The target is the theta subunit of DNA polymerase III from Dickeya: MYNIAEKTEDERNKINVDLAASGVAYRERLNIPVIPKDIEEKQPEYLKTYFRERLEHYRQVSKTLPKADSPEYASMRDDVPPSK

The starting binder is a 118-residue nanobody: QVQLQESGGGLVQAGGSLRLSCAGSGRTDLIYIMAWFRQAPGKEREFVSSIHTALGITVYRDSVKGRFTIARDNAANAVYLQMNSLKPEDTAVYYCAALDLRESGWYWGQGTQVTVSS

Co-folded model of the target and the binder:
């Protein structure tokens, strides 16, 4: 029986890819500079398709956060004053 | 698989402070975003603050910037919201929320009432 406290190398690799993809989507939503292809290239070759699929997943989930140009993110973007 | 429990709410005078805590239990090792939302009576639930657990990047609703601070506890299973210079418009039920790498939706706590009297 699989013990949840013990992770295989493959499970650890997938978790790291998921964290990388979620980080890209989060930065994109916040308008923080990121180049998704550069992050993809750092992933293990056999997981690059998994990275792209998970990135799309996290992009959809990130829509539940306010967009980068909303007033909710003003503290992250000190160079963008309110406009009329 | 994840349960969230808020604490630290209560009644406070305007200009006062409260610290909300959110303890996670269950399978918390895959949580990648923790956040606070709030809902005042008759209004829609609104975002307050979030933190990406891996990046450490924080975001705040503009109306709370400079007054509220989100931070993760060293224990890694908890997040708190330090709320300073409270205003009557901050009165709401505050919800802790979390995103898990394997799920597409938020886990929600049951909420804690914050009431700011003038």
């Amino acid at each position: 029986m699989y013990n949840i406290a013990e992770k295989t190398e493959d499970e650890r690799n997938k978790i790291n890819v998921d964290l990388a993809a979620s980080g890209v989507a989060y930065r994109e939503r916040l308008n923080i500079p990121v180049i998704p292809k550069d992050i993809e290239e750092k992933q293990p070759e056999y997981l690059k398709t998994y990275f792209r699929e998970r990135l799309e997943h996290y992009r959809q989930v990130s829509k539940t956060l306010p967009k980068a140009d909303s007033p909710e993110y003003a503290s992250m973007r000190d160079d963008v004053p309110p406009s009329k | 698989q994840v349960q969230l429990q808020e604490s630290g709410g209560g009644l406070v005078q305007a200009g006062g402070s409260l610290r909300l805590s959110c303890a996670g239990s269950g399978r918390t090792d895959l949580i990648y975003i923790m956040a606070w939302f709030r809902q005042a009576p008759g209004k829609e639930r609104e975002f307050v603050s979030s933190i990406h657990t891996a990046l450490g990047i924080t975001v705040y609703r503009d109306s709370v910037k400079g007054r509220f601070t989100i931070a993760r506890d060293n224990a890694a299973n908890a997040v708190y919201l330090q709320m300073n210079s409270l205003k009557p418009e901050d009165t709401a039920v505050y919800y802790c929320a979390a995103l898990d790498l394997r799920e597409s939706g938020w886990y929600w706590g049951q909420g804690t009432q914050v009431t700011v009297s003038s």

The site is mostly helical. One stretch of the target presents I15, D18, L19, S22, G23, Y26, R27 and L30, while another presents R54, H57, Y58 and V61 before running into a loop at L65 and P66. Numbering is sequential along each chain, with no antibody scheme applied.

Every structure and binding outcome here is a computational prediction, not a measurement. Each candidate is built from and compared with the parent sequence, the best design so far.

## Candidate 1: S50Y+I57V+L99F

Problem: Binder S50 and the backbone of I57 hydrogen-bond to target Y26, while binder L99 rests on target V61. Give me a call on S50Y+I57V+L99F: keep, cut, or indifferent?

Solution: Cut; predicted binding worsens sharply, and no reliable pose emerges. A tyrosine in place of the small serine may crowd target Y26, but any of the three mutations could be responsible.

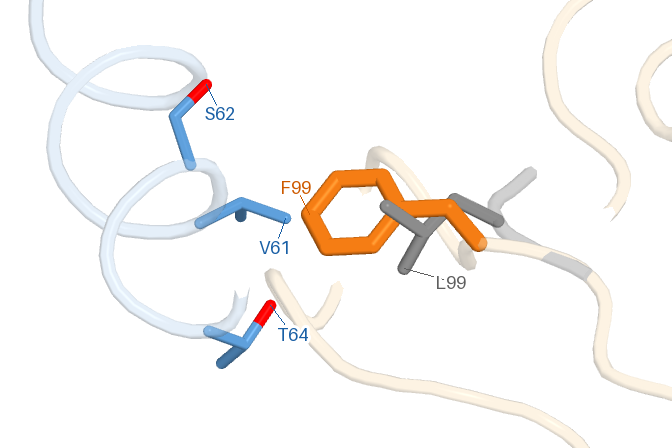
L99F overlaid on the parent pose near target V61, S62 and T64, with the old side chain gray, the new one orange and target residues blue. Only one of the repeated predictions is pictured each time, with dashes for its possible hydrogen bonds; the text counts only contacts that most of the models share.

## Candidate 2: Y32W

Problem: In the binder's CDR1, Y32 lies against target S22 and Y58. Rate Y32W: helps, hurts, or neutral?

Solution: Hurts, by prediction. Tryptophan keeps both contacts and adds target V61, but the pose shifts and binder F47 leaves target L65. In this setting, making room for the larger ring seems to cost more than it earns.

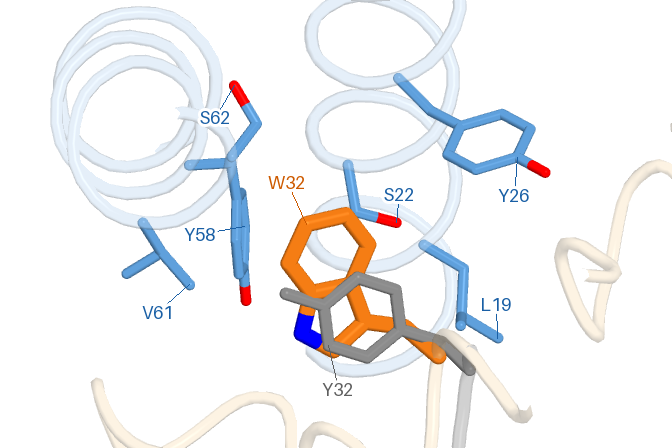
Y32W beside target S22, Y26, Y58 and V61.

## Candidate 3: I51L+L55Y+S104G

Problem: Binder L55, in CDR2, covers target G23 and R27. Binder I51 only grazes target Y26, and binder S104 brushes target H57 and V61. Does I51L+L55Y+S104G improve recognition of the target?

Solution: No, predicted recognition is far worse, with no dependable pose. L55 has the most contact to lose, making it the natural suspect, though this candidate cannot isolate it.

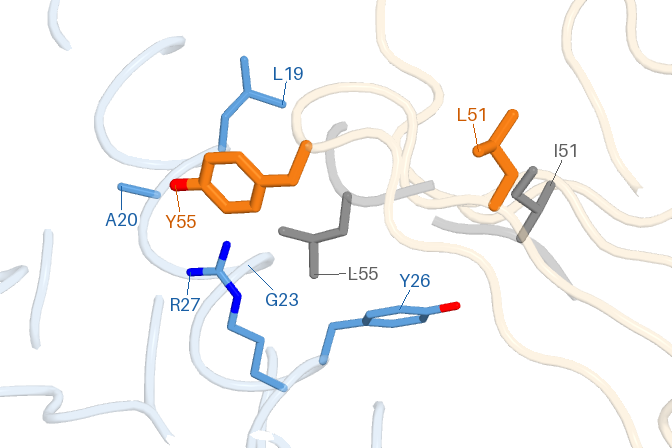
L55Y and I51L near target G23, Y26 and R27.

## Candidate 4: I33Y

Problem: Binder I33, in CDR1, leans on target Y26. What is your call on I33Y: keep, cut, or indifferent?

Solution: Cut; modelled binding is much worse, and the binder cannot be placed with confidence. Tyrosine may be hard to accommodate alongside the neighbors it has in this parent sequence.

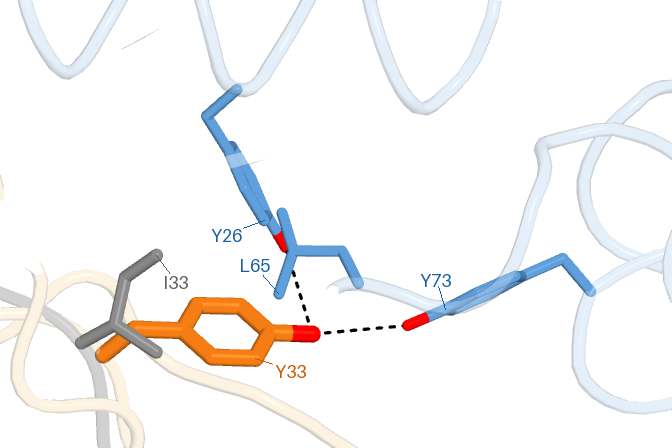
I33Y with target Y26, L65 and Y73.

## Candidate 5: Y32N

Problem: The ring of binder Y32 spans target S22 and Y58. Rate Y32N: helps, hurts, or neutral?

Solution: It hurts badly in the prediction, leaving the pose uncertain. A short, polar amide probably cannot bridge the two helices as a broad aromatic ring does.

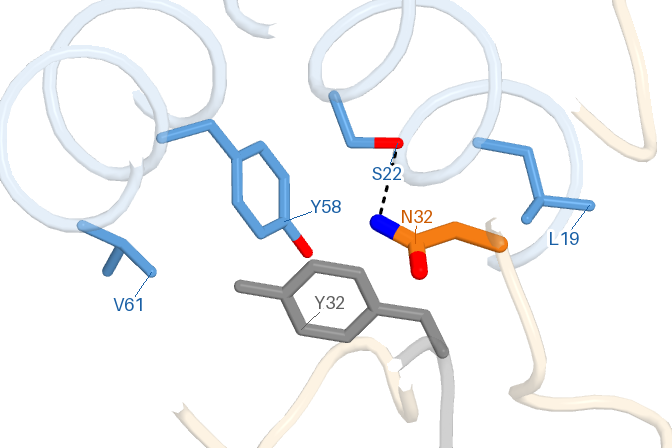
Y32N near target S22, Y58 and V61.

## Candidate 6: D29A+L30I+L99Y

Problem: Binder D29 forms a salt bridge with target K7, binder L30 touches target I15, and binder L99 meets target V61. Does D29A+L30I+L99Y confer better recognition?

Solution: No, recognition is predicted to worsen, and there is no trustworthy pose to inspect. Alanine cannot make the salt bridge, and both leucine replacements change shape, but their effects cannot be separated.

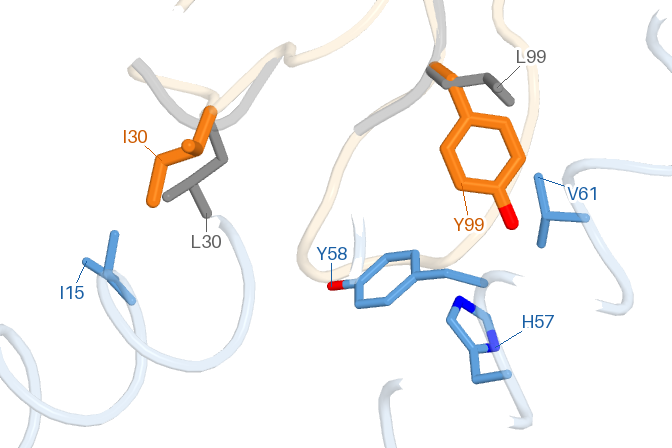
L99Y and L30I overlaid on the parent pose near target I15, Y58 and V61.

## Candidate 7: Y32M

Problem: Binder Y32 offers a flat surface to target S22 and Y58. Make a call on Y32M: keep, cut, or indifferent?

Solution: Cut; computed binding falls steeply, with no convincing pose. Methionine is hydrophobic but flexible, which suggests that this position needs a ring's shape as well as its greasiness.

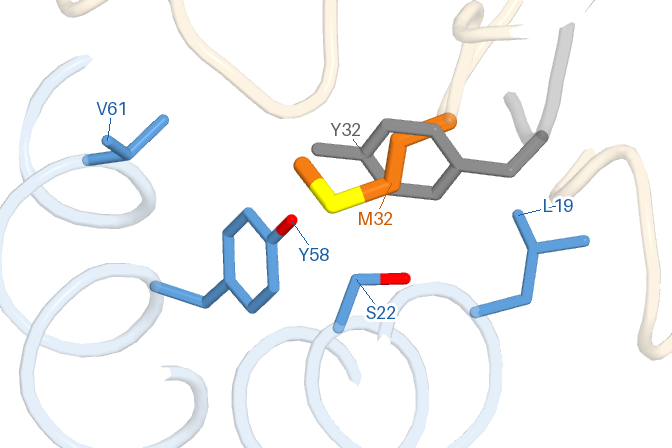
Y32M beside target L19, S22 and Y58.

## Candidate 8: L55F

Problem: Binder L55 sits over target G23 and R27. Rate L55F: helps, hurts, or neutral?

Solution: It is predicted to hurt a great deal, and the pose is unresolved. Glycine leaves a shallow hollow on a helix, and a branched leucine may fit there better than a rigid ring.

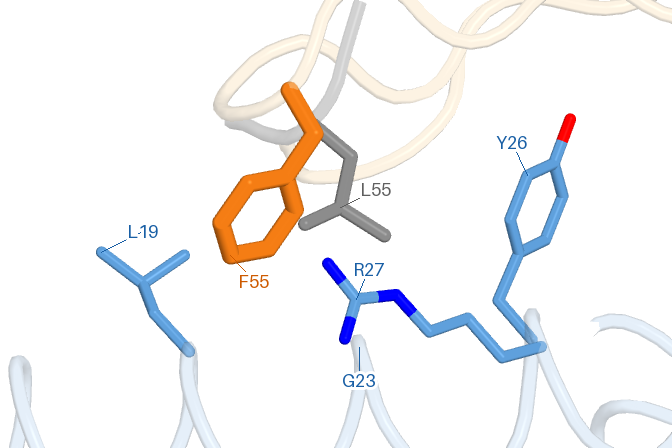
L55F overlaid on the parent pose by target G23, Y26 and R27.

## Candidate 9: L99E

Problem: In CDR3, binder L99 makes a hydrophobic contact with target V61. Does L99E improve recognition?

Solution: No, modelled recognition is far poorer and yields no reliable pose. The likely cost is a negative charge placed against a valine that cannot compensate for the water it displaces.

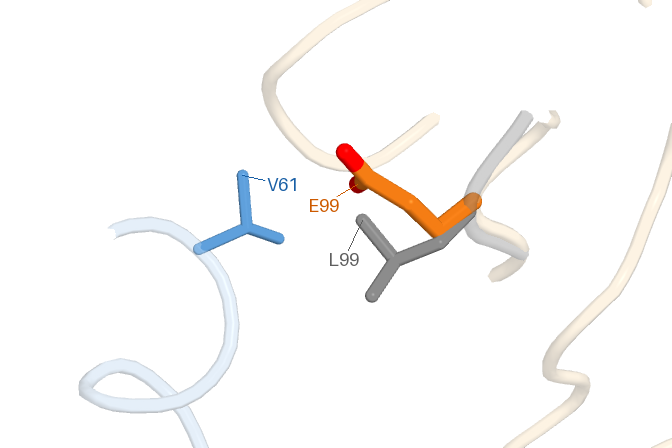
L99E overlaid on the parent pose next to target V61.

## Candidate 10: Y32Q

Problem: Binder Y32 contacts target S22 and Y58. Give me a call on Y32Q: keep, cut, or indifferent?

Solution: Cut; expected binding is much weaker, and placement is uncertain. Glutamine reaches farther than asparagine yet also fails, strengthening the inference that the aromatic ring matters.

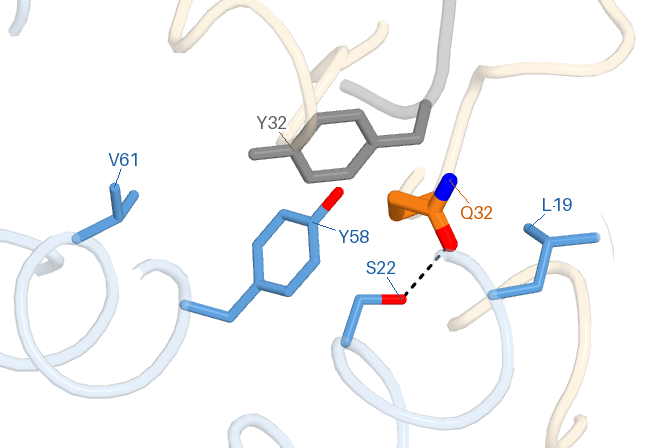
Y32Q with target S22, Y58 and V61.

## Candidate 11: H52T

Problem: Binder H52, in CDR2, hydrogen-bonds to target S22 and nestles against target G23 and Y26. Rate H52T: helps, hurts, or neutral?

Solution: Hurts severely, by prediction, with no credible pose. Threonine can form hydrogen bonds, but is probably too short to reach the serine and fill the space that histidine occupies.

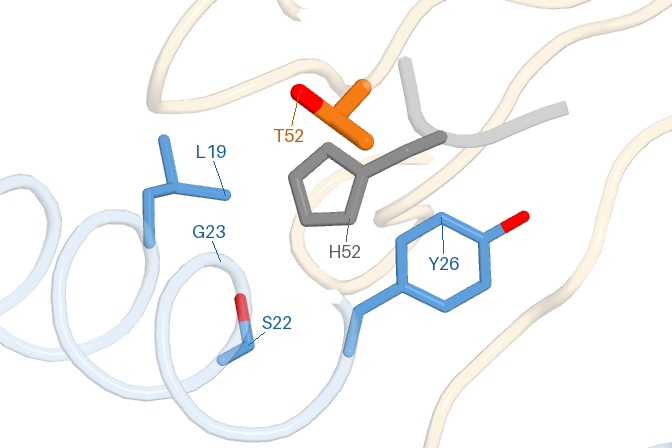
H52T facing target S22, G23 and Y26.

## Candidate 12: Y32W+I33V+V59H

Problem: Binder Y32 touches target S22 and Y58, and binder I33 touches target Y26. In CDR2, binder V59 meets target L30 and Y73. Does Y32W+I33V+V59H confer improved recognition?

Solution: Yes, predicted recognition improves, and this becomes the parent sequence. W32 adds target V61, while V33 still touches Y26. H59 keeps target L30, trades Y73 for A68, and hydrogen-bonds to the backbone of target P66, which a valine side chain cannot do. Meanwhile, binder D29 loses its salt bridge to target K7, and binder W106 loses its packing against target T64.

Since Y32W alone is unfavorable, its companions appear to matter. The smaller V33 may make room for it, or H59 may supply a new anchor, but neither is tested separately.

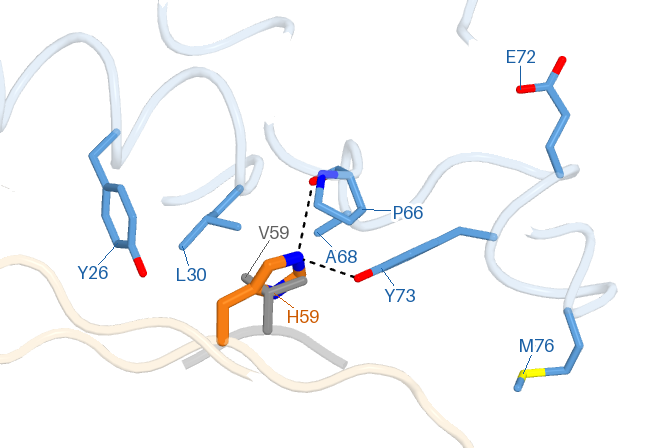
V59H among target L30, P66, A68 and Y73.

## Candidate 13: W32P

Problem: Binder W32 now lies across target S22, Y58 and V61. Your call on W32P: keep, cut, or indifferent?

Solution: Cut; predicted binding drops heavily, with no dependable pose. Proline removes the aromatic surface and may also distort CDR1 by constraining its backbone.

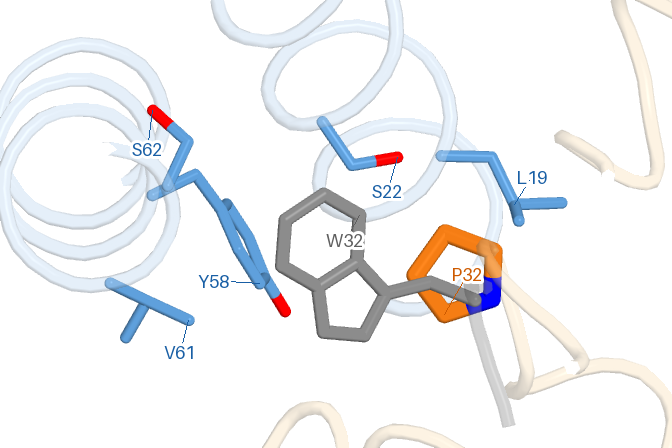
W32P near target S22, Y58 and V61.

## Candidate 14: L55Y

Problem: Binder L55 still covers target G23 and R27. Rate L55Y on its own: helps, hurts, or neutral?

Solution: It hurts greatly in the model. Tyrosine keeps target G23 but exchanges R27 for A20. Together with L55F, this suggests that an aromatic ring cannot reproduce leucine's fit along the helix.

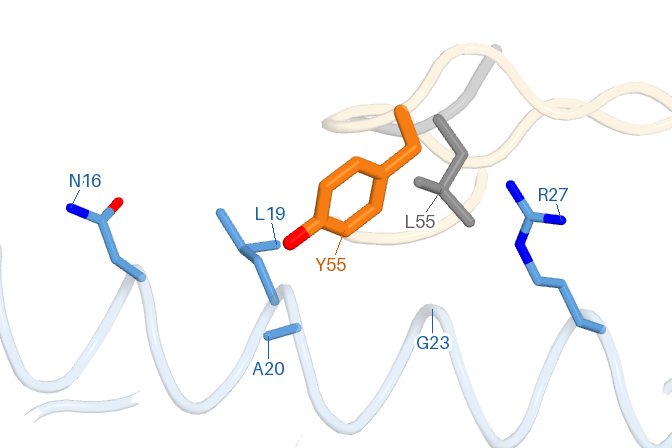
L55Y beside target A20, G23 and R27.

## Candidate 15: V33Y

Problem: Binder V33 rests against target Y26. Does V33Y improve recognition of the target?

Solution: Yes, computed recognition improves, and Y33 joins the parent sequence. Its ring reaches both target Y26 and L65, and the pose shifts. Binder W32 gains target Y26, binder R27 forms a salt bridge with target E11, and binder H59 hydrogen-bonds to the backbone of target K67. Binder W106 loses its hydrogen bond to target T64.

The same tyrosine fares very poorly in candidate 4. The only differences are W32 and H59, so one or both presumably allow a pose that accommodates it.

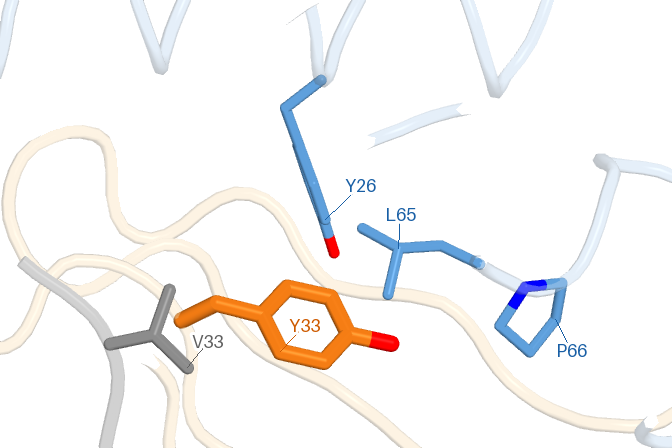
V33Y with target Y26, L65 and P66.

## Candidate 16: W106Y

Problem: Binder W106, in CDR3, presses on target L65. Make a call on W106Y: keep, cut, or indifferent?

Solution: Cut; binding is predicted to worsen. Tyrosine only skims L65, and the salt bridge from binder R27 to target E11 disappears. The smaller ring probably lacks the breadth to cover the leucine.

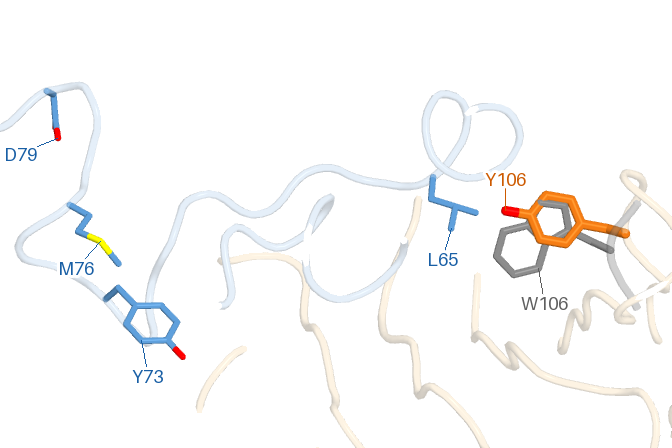
W106Y near target L65, Y73 and M76.

## Candidate 17: W32Y+H59V+R102T

Problem: Binder W32 touches target S22, Y26 and Y58. Binder H59 meets target L30 and P66 and bonds to the K67 backbone. Binder R102 makes a salt bridge to target D18 and a hydrogen bond to target Y50, though it sits near the like-charged target R54. Rate W32Y+H59V+R102T: helps, hurts, or neutral?

Solution: Hurts, by a wide predicted margin. Y32 loses target Y26, V59 retains only target L30, and T102 makes no lasting contact. The pose shifts, and further contacts go, including binder I57's backbone bond to target Y26. Any relief of charge repulsion seems outweighed, though the blame cannot be divided among the mutations.

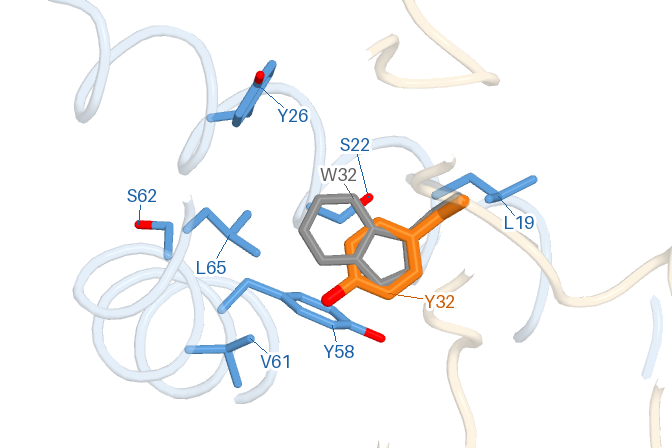
W32Y among target S22, Y26, Y58 and L65.

## Candidate 18: D100L

Problem: Binder D100, in CDR3, has no consistent contact with the target. Does D100L confer improved recognition?

Solution: Yes, modelled recognition improves, and L100 enters the parent sequence. Leucine has no consistent target contact either, so direct packing does not explain the gain.

Its neighbors do change. Binder L101 gives up backbone hydrogen bonds to target R54 and Y58, while binder R102 and E103 gain them to target Y58 and H57, respectively. The salt bridge from binder R27 to target E11 is lost. The mutation may work indirectly, by changing how CDR3 lies along the helix.

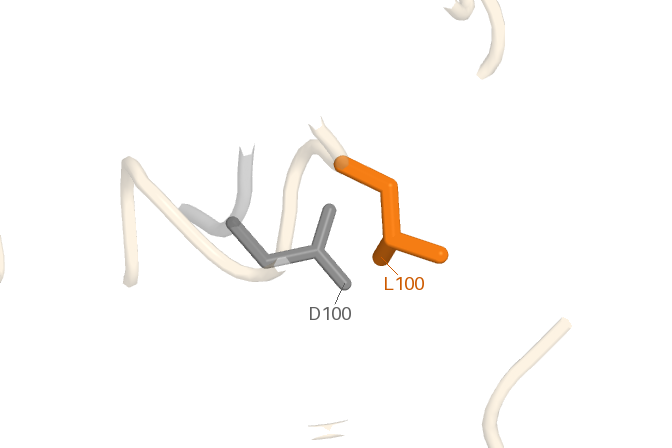
D100L, with no target residue close enough to be drawn.

## Candidate 19: L101Y+E103N+W106L

Problem: Binder L101 tucks against target D18, L19 and Y58. The backbone of binder E103 bonds to target H57, and binder W106 covers target L65. Give me a call on L101Y+E103N+W106L: keep, cut, or indifferent?

Solution: Cut; predicted binding is far worse, with no reliable pose. Tyrosine may overfill the space at 101 and leucine may fall short at 106, but neither effect is isolated.

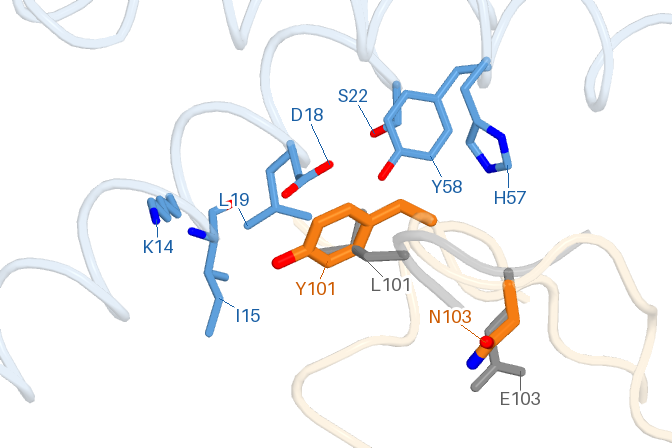
L101Y and E103N overlaid on the parent pose near target D18, L19, H57 and Y58.

## What the target wants

The best design is candidate 18, which carries Y32W+I33Y+V59H+D100L relative to the start: QVQLQESGGGLVQAGGSLRLSCAGSGRTDLIWYMAWFRQAPGKEREFVSSIHTALGITHYRDSVKGRFTIARDNAANAVYLQMNSLKPEDTAVYYCAALLLRESGWYWGQGTQVTVSS

It is predicted to bind far better than the starting nanobody, and its interface is modelled with confidence.

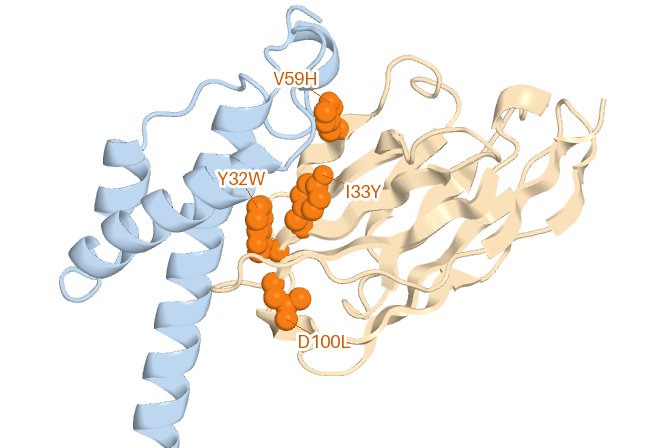
The whole final complex, with the target pale blue, the binder pale orange, and side chains that differ from the start as orange spheres.

The predictions favor a binder that surrounds target Y26 and bridges the two helical stretches. Binder W32 and Y33 both reach target Y26 and L65, with W32 also spanning S22 and Y58. Binder S50 and the I57 backbone hydrogen-bond to target Y26, while binder H52 combines ring packing with a bond to target S22. Binder L55 supplies an aliphatic fit over target G23 and R27, and binder H59 links target L30 to P66.

In CDR3, the favored arrangement puts L101 against target D18, L19 and Y58, a positive R102 beside target D18, and a broad W106 on target L65. Leucine is preferred to aspartate at binder position 100, apparently for its effect on the loop. The salt bridges to target K7 and E11 look dispensable, since each disappears in an improved candidate.

On the binder, the predictions argue against nonaromatic residues at 32, aromatic rings at 55, glutamate at 99, and smaller side chains at 52 or 106. They also favor judging mutations in context: W32 and Y33 each weaken predicted binding when introduced alone, yet both belong to the best design.